Mutating a nanobody against an actinomycete ribonuclease P protein

The target is the protein component of ribonuclease P from Actinomycetes, part of the enzyme that trims precursor tRNAs. The site is a mostly helical surface where hydrophobic side chains lie beside charged ones. All structures and binding effects described here come from computation, not experiment.

Target sequence: MLPAANRLKKKSDFAIALSGRKINSKSFQLFLHRSTENAPPKAGLIVAKSVGNSVVRHRVARKLRHAISPILPLLPNGSLLVARAFPQSASEISSTQLSDEFEAALKKALA

Starting nanobody: DVQLVESGGGLVQPGGSLRLSCAASESISSIRMLAWYRQGPGEQRELVAVIIGDDLRLYADSVKGRFTISRDNAKNMVYLLMSNLRPEDTAVYYCNRLGYGPWGQGTQVTVSS

The predicted pose of the binder on its target:
Amino acid sequence: MLPAANRLKKKSDFAIALSGRKINSKSFQLFLHRSTENAPPKAGLIVAKSVGNSVVRHRVARKLRHAISPILPLLPNGSLLVARAFPQSASEISSTQLSDEFEAALKKALA
Amino acid sequence: DVQLVESGGGLVQPGGSLRLSCAASESISSIRMLAWYRQGPGEQRELVAVIIGDDLRLYADSVKGRFTISRDNAKNMVYLLMSNLRPEDTAVYYCNRLGYGPWGQGTQVTVSS
């Protein structure tokens, strides 16, 4: 579970993040919005019903949170990050492979 | 399994500088995210710095502008250059691949007059 202070909750913040820079990975899309606001970085997930049933969606969400959680506190202040799972590949990827994809996508998003 | 061994800690005065080293048992060139963490007395371990690839660096707000993480893939080393040290930087410092356990023994940094 992402820490409460770093968790996207508002629909408006999700919309802002989705308008930011988009990086497509094999298993997910990564969206990053950056601002000059002095607010802690926040992250959220989009794991739609197209990804699978409830069990599959929870598994995918847990893998994405595990990839995001270690780096989240060090993202620049004012950052809004969203990871949106792709239906087919996110459910079958190992946690290690997903973390590798996330690291590569994050580097591109922050460049 | 890559083993990472921290060194270079010590006692330093406030305002002083110290360079920590982290020696890897194997090549680190394929490891995308390497990090320094610290744990003060009675505190939880916290992420202090991360290097992503060779050149993208992120820092905790508490150390921004004072600490520099770097890596030398040829020597299989990760470094943390700490400057303008403060008493609150007193901690055991750990080097690791981001998000991995287990932990090494760490290296103690003590900032005291």
């Amino acid at each position: 579970m992402l820490p409460a202070a770093n968790r996207l909750k508002k629909k408006s913040d999700f919309a802002i993040a989705l308008s930011g820079r988009k990086i497509n990975s094999k298993s997910f899309q990564l969206f990053l919005h950056r601002s000059t606001e002095n607010a802690p970085p926040k992250a959220g997930l989009i794991v739609a019903k197209s990804v699978g049933n409830s069990v599959v969606r929870h598994r995918v969400a847990r893998k994405l949170r595990h990839a995001i959680s270690p780096i989240l506190p060090l993202l620049p202040n004012g950052s809004l990050l969203v990871a949106r799972a792709f239906p087919q590949s996110a459910s079958e990827i190992s946690s290690t492979q997903l973390s590798d994809e996330f690291e590569a996508a994050l580097k591109k998003a922050l460049a | 399994d890559v083993q990472l061994v921290e060194s270079g800690g010590g006692l330093v005065q406030p305002g002083g500088s110290l360079r920590l080293s982290c020696a890897a048992s194997e090549s680190i060139s394929s490891i995308r995210m390497l990090a320094w963490y610290r744990q003060g007395p009675g505190e939880q371990r916290e992420l202090v710095a991360v290097i992503i690839g060779d050149d993208l660096r992120l820092y905790a707000d508490s150390v921004k502008g004072r600490f520099t993480i770097s890596r030398d893939n040829a020597k299989n080393m990760v470094y943390l250059l700490m400057s303008n040290l403060r008493p609150e930087d007193t901690a055991v410092y750990y080097c690791n691949r981001l998000g991995y356990g287990p932990w090494g023994q760490g290296t103690q940094v003590t900032v005291s007059s």

Numbering is sequential along each chain, with no antibody scheme applied. At the outset, the binder's Leu47, Val50, Leu58 and Leu98 cover a hydrophobic patch formed by the target's Pro70, Ile71 and Leu74. The binder's Arg32, Met33, Asp55 and Leu56 meet the target's Glu103, Lys107 and Leu110. Each variant is made from, and compared with, the best design so far, called the template.

1. The first variant has lysine in place of Val50, a CDR2 residue that rests against the target's Ile71 and Leu74. Predicted affinity falls, and the complex cannot be modelled with confidence. Lysine probably suffers from bringing a long, charged side chain into a hydrophobic contact with nothing to compensate the charge.

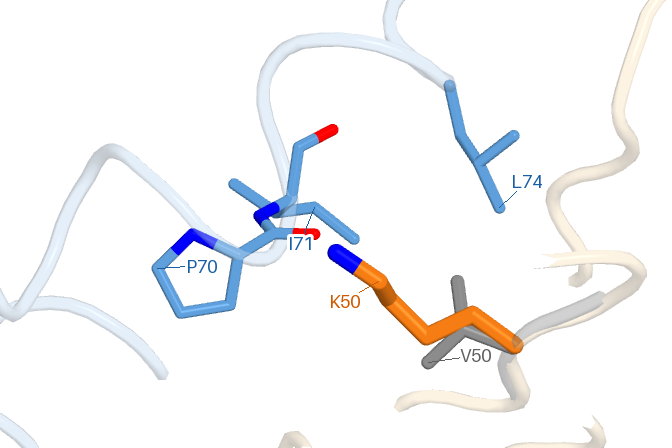
Lysine in place of Val50, overlaid on the earlier design's pose near target Pro70, Ile71 and Leu74, with the old side chain gray, the new one orange and target residues blue. Dashes in these pictures mark polar contacts in a single prediction; the description keeps to bonds found in a majority of the models.

2. Threonine in place of Val50 changes the same contact with target Ile71 and Leu74. This is a poorer predicted binder, with no dependable pose. Threonine has nearly the shape of valine but swaps a methyl for a hydroxyl, which suggests that even a little polarity is unwelcome here.

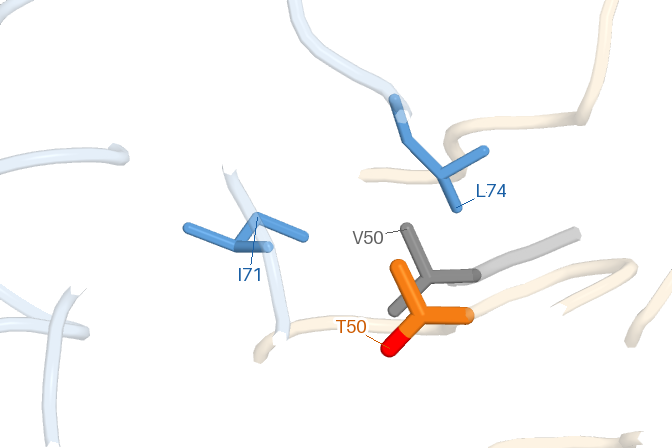
Threonine in place of Val50, with target Ile71 and Leu74.

3. In CDR1, tryptophan goes in place of Met33, which lies against the target's Glu103. The mutation is predicted to be damaging, and the binder's placement becomes uncertain. A rigid double ring may not fit where the slim, flexible methionine does.

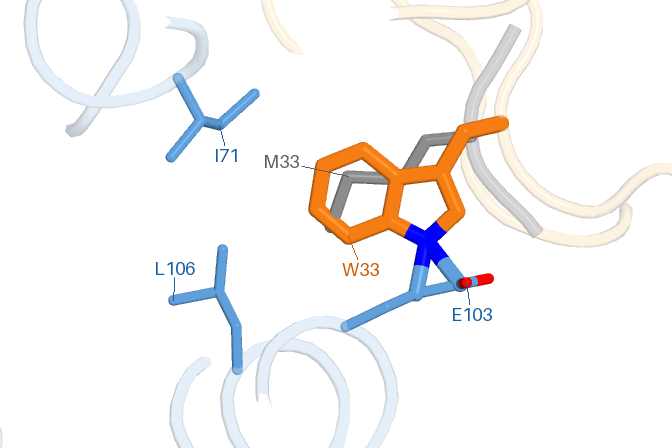
Tryptophan in place of Met33, near target Ile71, Glu103 and Leu106.

4. Isoleucine in place of Val50 adds one carbon to the side chain touching target Ile71 and Leu74. Predicted affinity falls, and no convincing binding arrangement emerges. Since isoleucine is both hydrophobic and beta-branched like valine, a shortage of room is the likeliest explanation.

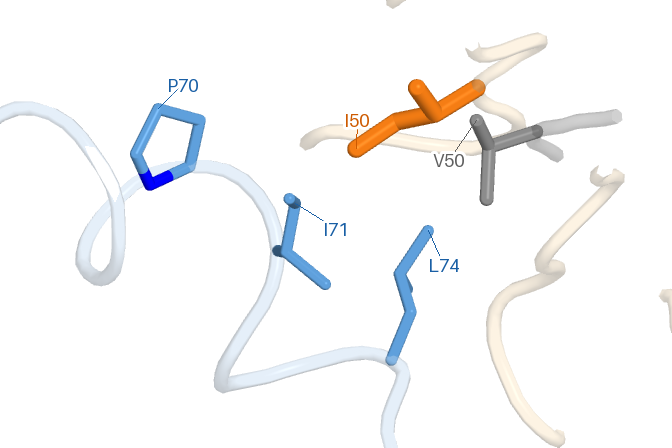
Isoleucine in place of Val50, beside target Pro70, Ile71 and Leu74.

5. Next comes asparagine in place of Arg32, a CDR1 residue that leans on the target's Glu103 without forming a salt bridge. This is predicted to be advantageous. Asn32 keeps the contact and adds a hydrogen bond to Glu103, so the short amide may be better placed for that carboxylate than the long arginine. The variant becomes the template.

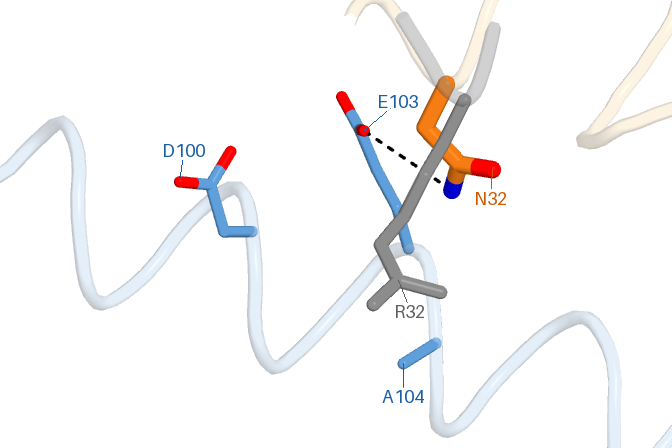
Asparagine in place of Arg32, with target Asp100, Glu103 and Ala104.

6. Phenylalanine in place of Leu56 alters a CDR2 contact with the target's Lys107 and Leu110. Predicted affinity falls sharply, and the model offers no reliable complex. The side chain is still hydrophobic, so the ring's bulk or flat shape is presumably at fault.

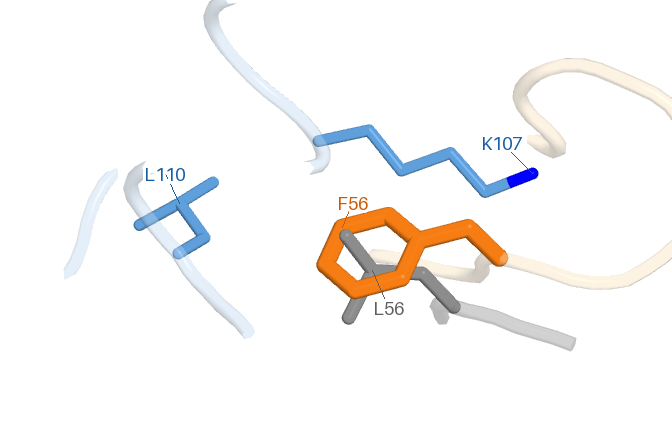
Phenylalanine in place of Leu56, next to target Lys107 and Leu110.

7. In CDR3, this variant carries phenylalanine in place of Leu98, which sits on the target's Pro70 and Ile71. It is a much poorer predicted binder, and its position on the target is unresolved. Leucine may already fill the space against this helix, leaving a ring to push the partners apart.

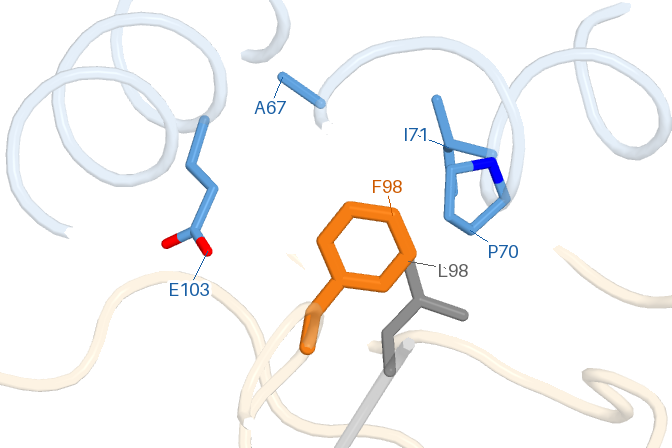
Phenylalanine in place of Leu98, near target Ala67, Pro70, Ile71 and Glu103.

8. Leucine in place of Val50 revisits the contact with target Ile71 and Leu74, now with Asn32 present. The mutation is predicted to be severely damaging, with no trustworthy pose. Leucine is larger and branches farther from the backbone. Taken with lysine, threonine and isoleucine, it points to a tight, nonpolar space that suits valine.

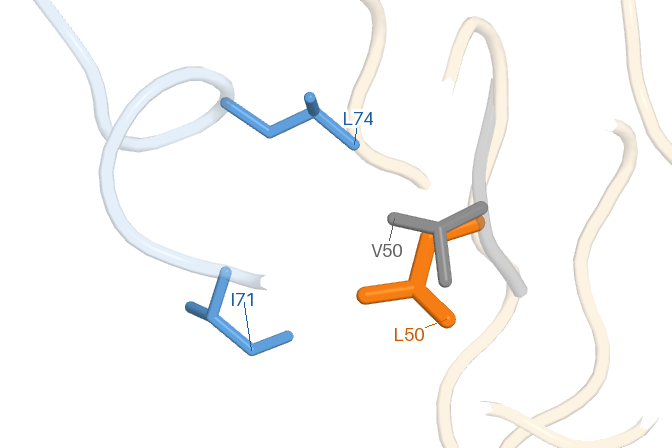
Leucine in place of Val50, with target Ile71 and Leu74.

9. Histidine goes in place of Met33, the binder residue lying against target Glu103. Predicted affinity falls steeply, and the docking is uncertain. A polar ring near a glutamate might look attractive, but histidine shares tryptophan's rigidity, and this position seems to need a pliable, nonpolar chain.

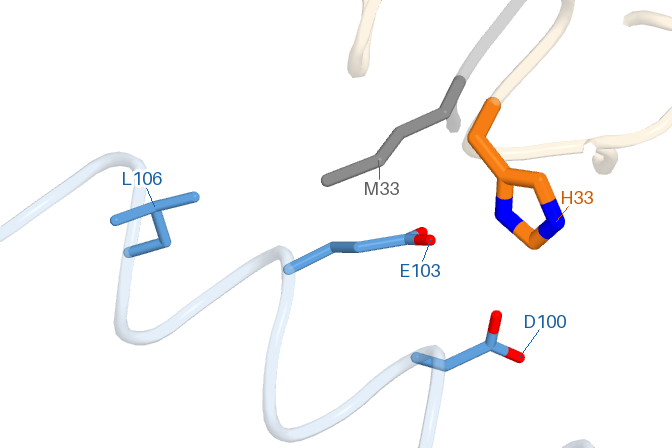
Histidine in place of Met33, near target Asp100, Glu103 and Leu106.

10. This variant has phenylalanine in place of Leu58, a CDR2 residue in contact with the target's Ile71 and Leu74. The result is a far poorer predicted binder that lacks a well-defined pose. In this template, the ring may be hard to accommodate without disturbing the packing around it.

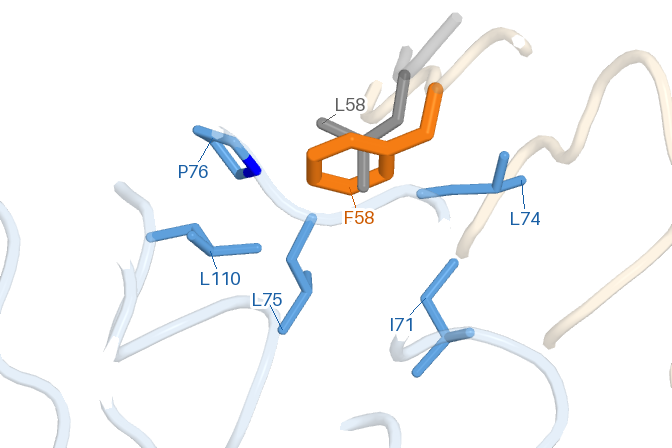
Phenylalanine in place of Leu58, with target Ile71, Leu74, Leu75, Pro76 and Leu110.

11. Isoleucine in place of Leu56 moves the branch point of the side chain that meets target Lys107 and Leu110. Predicted affinity rises. Ile56 packs against Leu110 but no longer against Lys107, while the binder's Met33 gains contact with target Leu106 and its Leu58 with target Leu75. The new shape appears to let the binder settle against more hydrophobic surface. The template now carries Asn32 and Ile56.

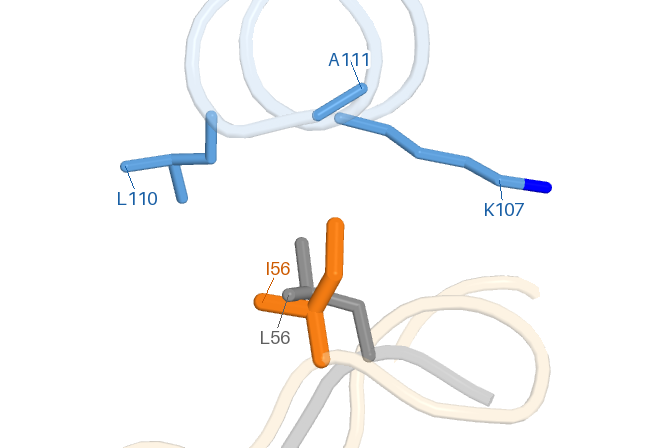
Isoleucine in place of Leu56, beside target Lys107, Leu110 and Ala111.

12. Tryptophan goes in place of Asn32, which in the current template only grazes the target's Glu103, Ala104 and Lys107. This is predicted to be highly damaging, and no pose can be assigned with confidence. Light contact evidently need not mean spare room: a large aromatic group probably fits badly among these mostly charged neighbours.

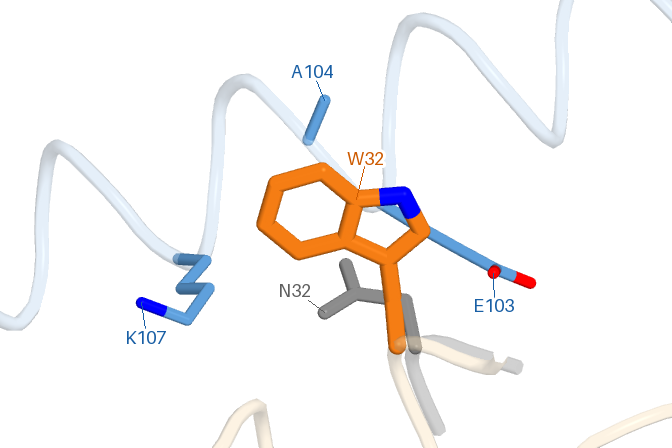
Tryptophan in place of Asn32, near target Glu103, Ala104 and Lys107.

13. Alanine in place of Gly53 adds a methyl group where CDR2 just brushes the target's Lys107. The variant is a poorer predicted binder. Ala53 does pack against Lys107, but the binder's Leu58 loses target Leu75. The methyl may act as a wedge, or the loop may need glycine's backbone freedom.

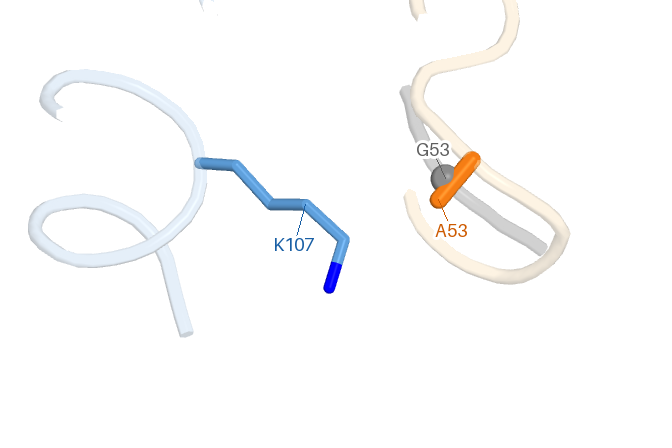
Alanine in place of Gly53, with target Lys107.

14. Valine in place of Ile56 shortens the side chain resting on target Leu110. Predicted affinity falls. Val56 touches both Lys107 and Leu110, and the binder's Asp55 recovers a salt bridge to Lys107 that the starting design has. However, the contacts of binder Met33 with target Leu106 and binder Leu58 with target Leu75 disappear. Beta-branching alone therefore seems insufficient, and the hydrophobic seating seen with isoleucine appears to be worth more than that salt bridge.

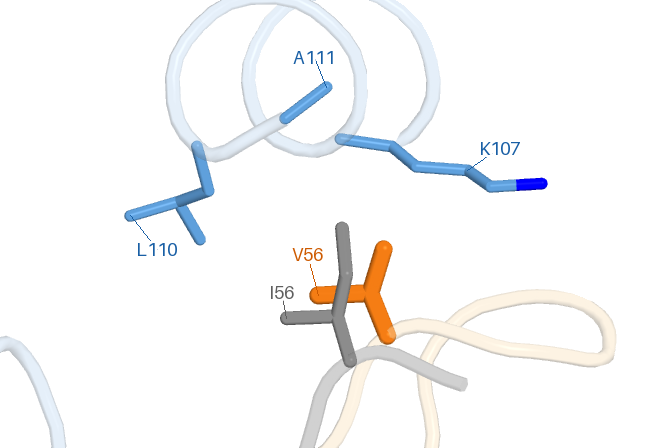
Valine in place of Ile56, beside target Lys107, Leu110 and Ala111.

15. In CDR3, arginine goes in place of Tyr100, which has no persistent contact with the target. Predicted affinity rises greatly. Arg100 forms salt bridges with the target's Asp100 and Glu103, hydrogen-bonds to the backbone of target Thr96 and lies against target Ser99. The binder's Leu58 loses target Ile71, but a long, positively charged side chain reaching this acidic patch seems to more than compensate. Arg100 joins Asn32 and Ile56 in the template.

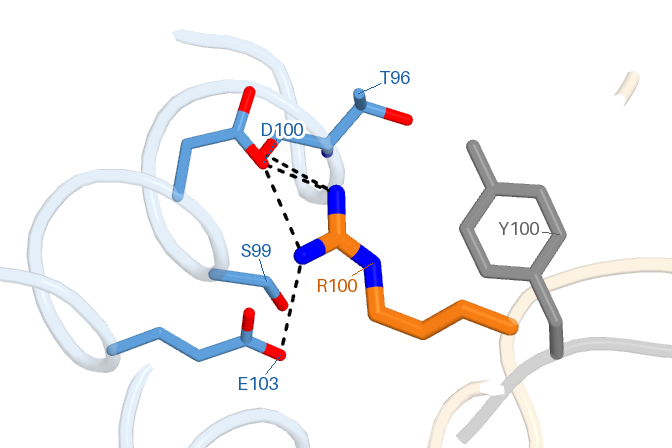
Arginine in place of Tyr100, with target Thr96, Ser99, Asp100 and Glu103.

16. Glutamine in place of Arg100 changes the residue that engages target Thr96, Ser99, Asp100 and Glu103. The mutation is predicted to be very damaging. Gln100 holds no lasting contact with the target, although binder Leu58 regains target Ile71. Glutamine and tyrosine can both donate hydrogen bonds, so arginine's advantage probably comes from its charge combined with its reach.

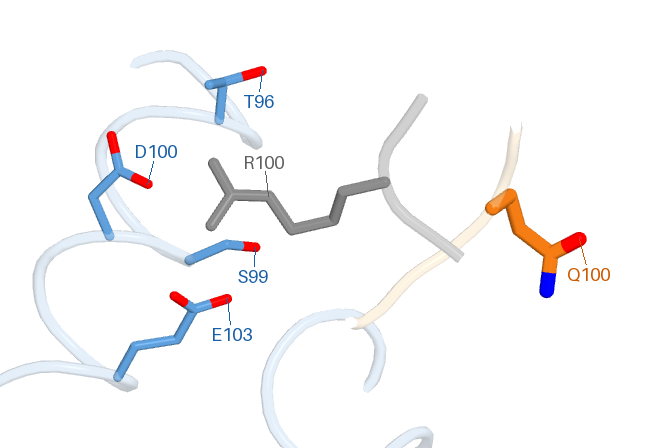
Glutamine in place of Arg100, near target Thr96, Ser99, Asp100 and Glu103.

17. This variant has lysine in place of Tyr59, a CDR2 residue in marginal contact with the target's Leu74. The change is predicted to be tolerated, with no clear gain or loss. Lys59 likewise only skims Leu74, and binder Leu58 picks up target Ile71 again. Position 59 probably contributes little through its side chain. The template keeps its tyrosine.

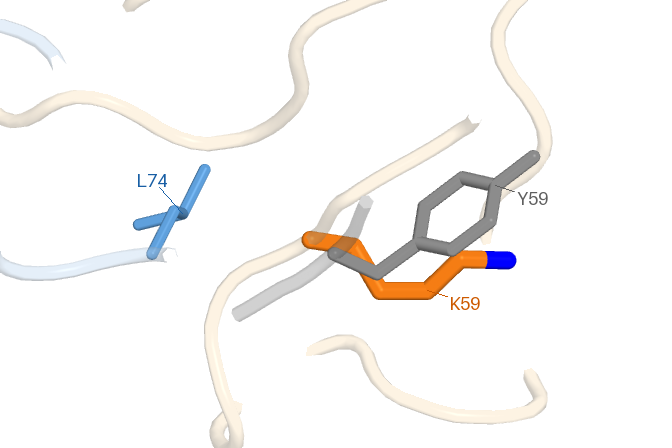
Lysine in place of Tyr59, with target Leu74.

18. Phenylalanine in place of Leu58 returns in a template where that leucine touches the target's Leu74, Leu75 and Pro76. Predicted affinity is essentially unchanged. Phe58 keeps those contacts and adds target Leu110, and the binder's Arg97 forms a salt bridge with target Asp100. The contacts do not explain why these additions bring no benefit. The contrast with variant 10 suggests that Ile56, Arg100 or both make the ring easier to accept. Leu58 stays in the template.

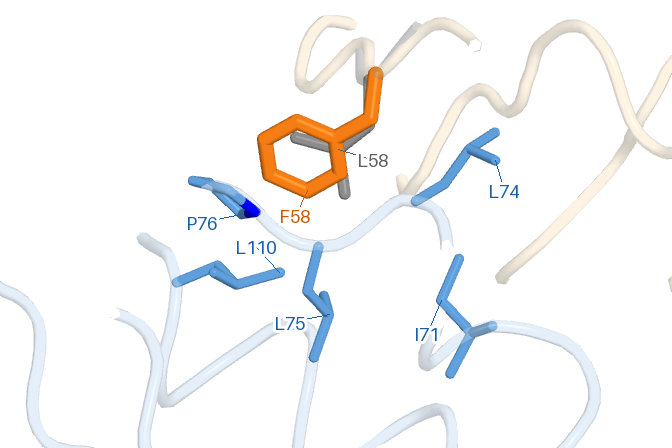
Phenylalanine in place of Leu58, among target Ile71, Leu74, Leu75, Pro76 and Leu110.

The best design overall is variant 15, with asparagine in place of Arg32, isoleucine in place of Leu56 and arginine in place of Tyr100. It is a far better predicted binder than the starting nanobody, and its interface is modelled with confidence.

Final nanobody: DVQLVESGGGLVQPGGSLRLSCAASESISSINMLAWYRQGPGEQRELVAVIIGDDIRLYADSVKGRFTISRDNAKNMVYLLMSNLRPEDTAVYYCNRLGRGPWGQGTQVTVSS

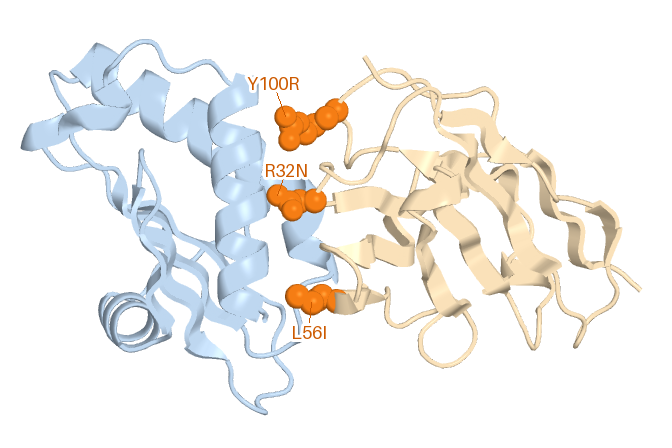
The whole final complex, with the target pale blue, the binder pale orange and the side chains that differ from the start shown as orange spheres.

For this target, the predictions favor a closely fitted aliphatic surface with a positive charge beside it. On the hydrophobic side, the binder's Leu47, Val50, Leu58 and Leu98 cover the target's stretch from Pro70 to Pro76. Valine is preferred at position 50 over every larger or more polar residue tried, and leucine is preferred to phenylalanine at 98. On the other helix, the binder's flexible Met33 meets target Glu103 and Leu106, Ile52 meets Lys107, and Ile56 meets Leu110, where isoleucine outperforms leucine, valine and phenylalanine.

The largest predicted gain comes from arginine at binder position 100, paired with the target's Asp100 and Glu103. Small residues are favored at two lightly contacting binder positions, asparagine at 32 and glycine at 53, while position 59 accepts either tyrosine or lysine.

The predictions argue against rings at binder positions 32, 33, 56 and 98, against extra bulk or polarity at 50, and against giving up the charge at 100. Phenylalanine at 58 is at best neutral and depends on the rest of the design. A new contact is also no guarantee of progress, since those gained at target Lys107 come with lost hydrophobic packing elsewhere and lower predicted affinity.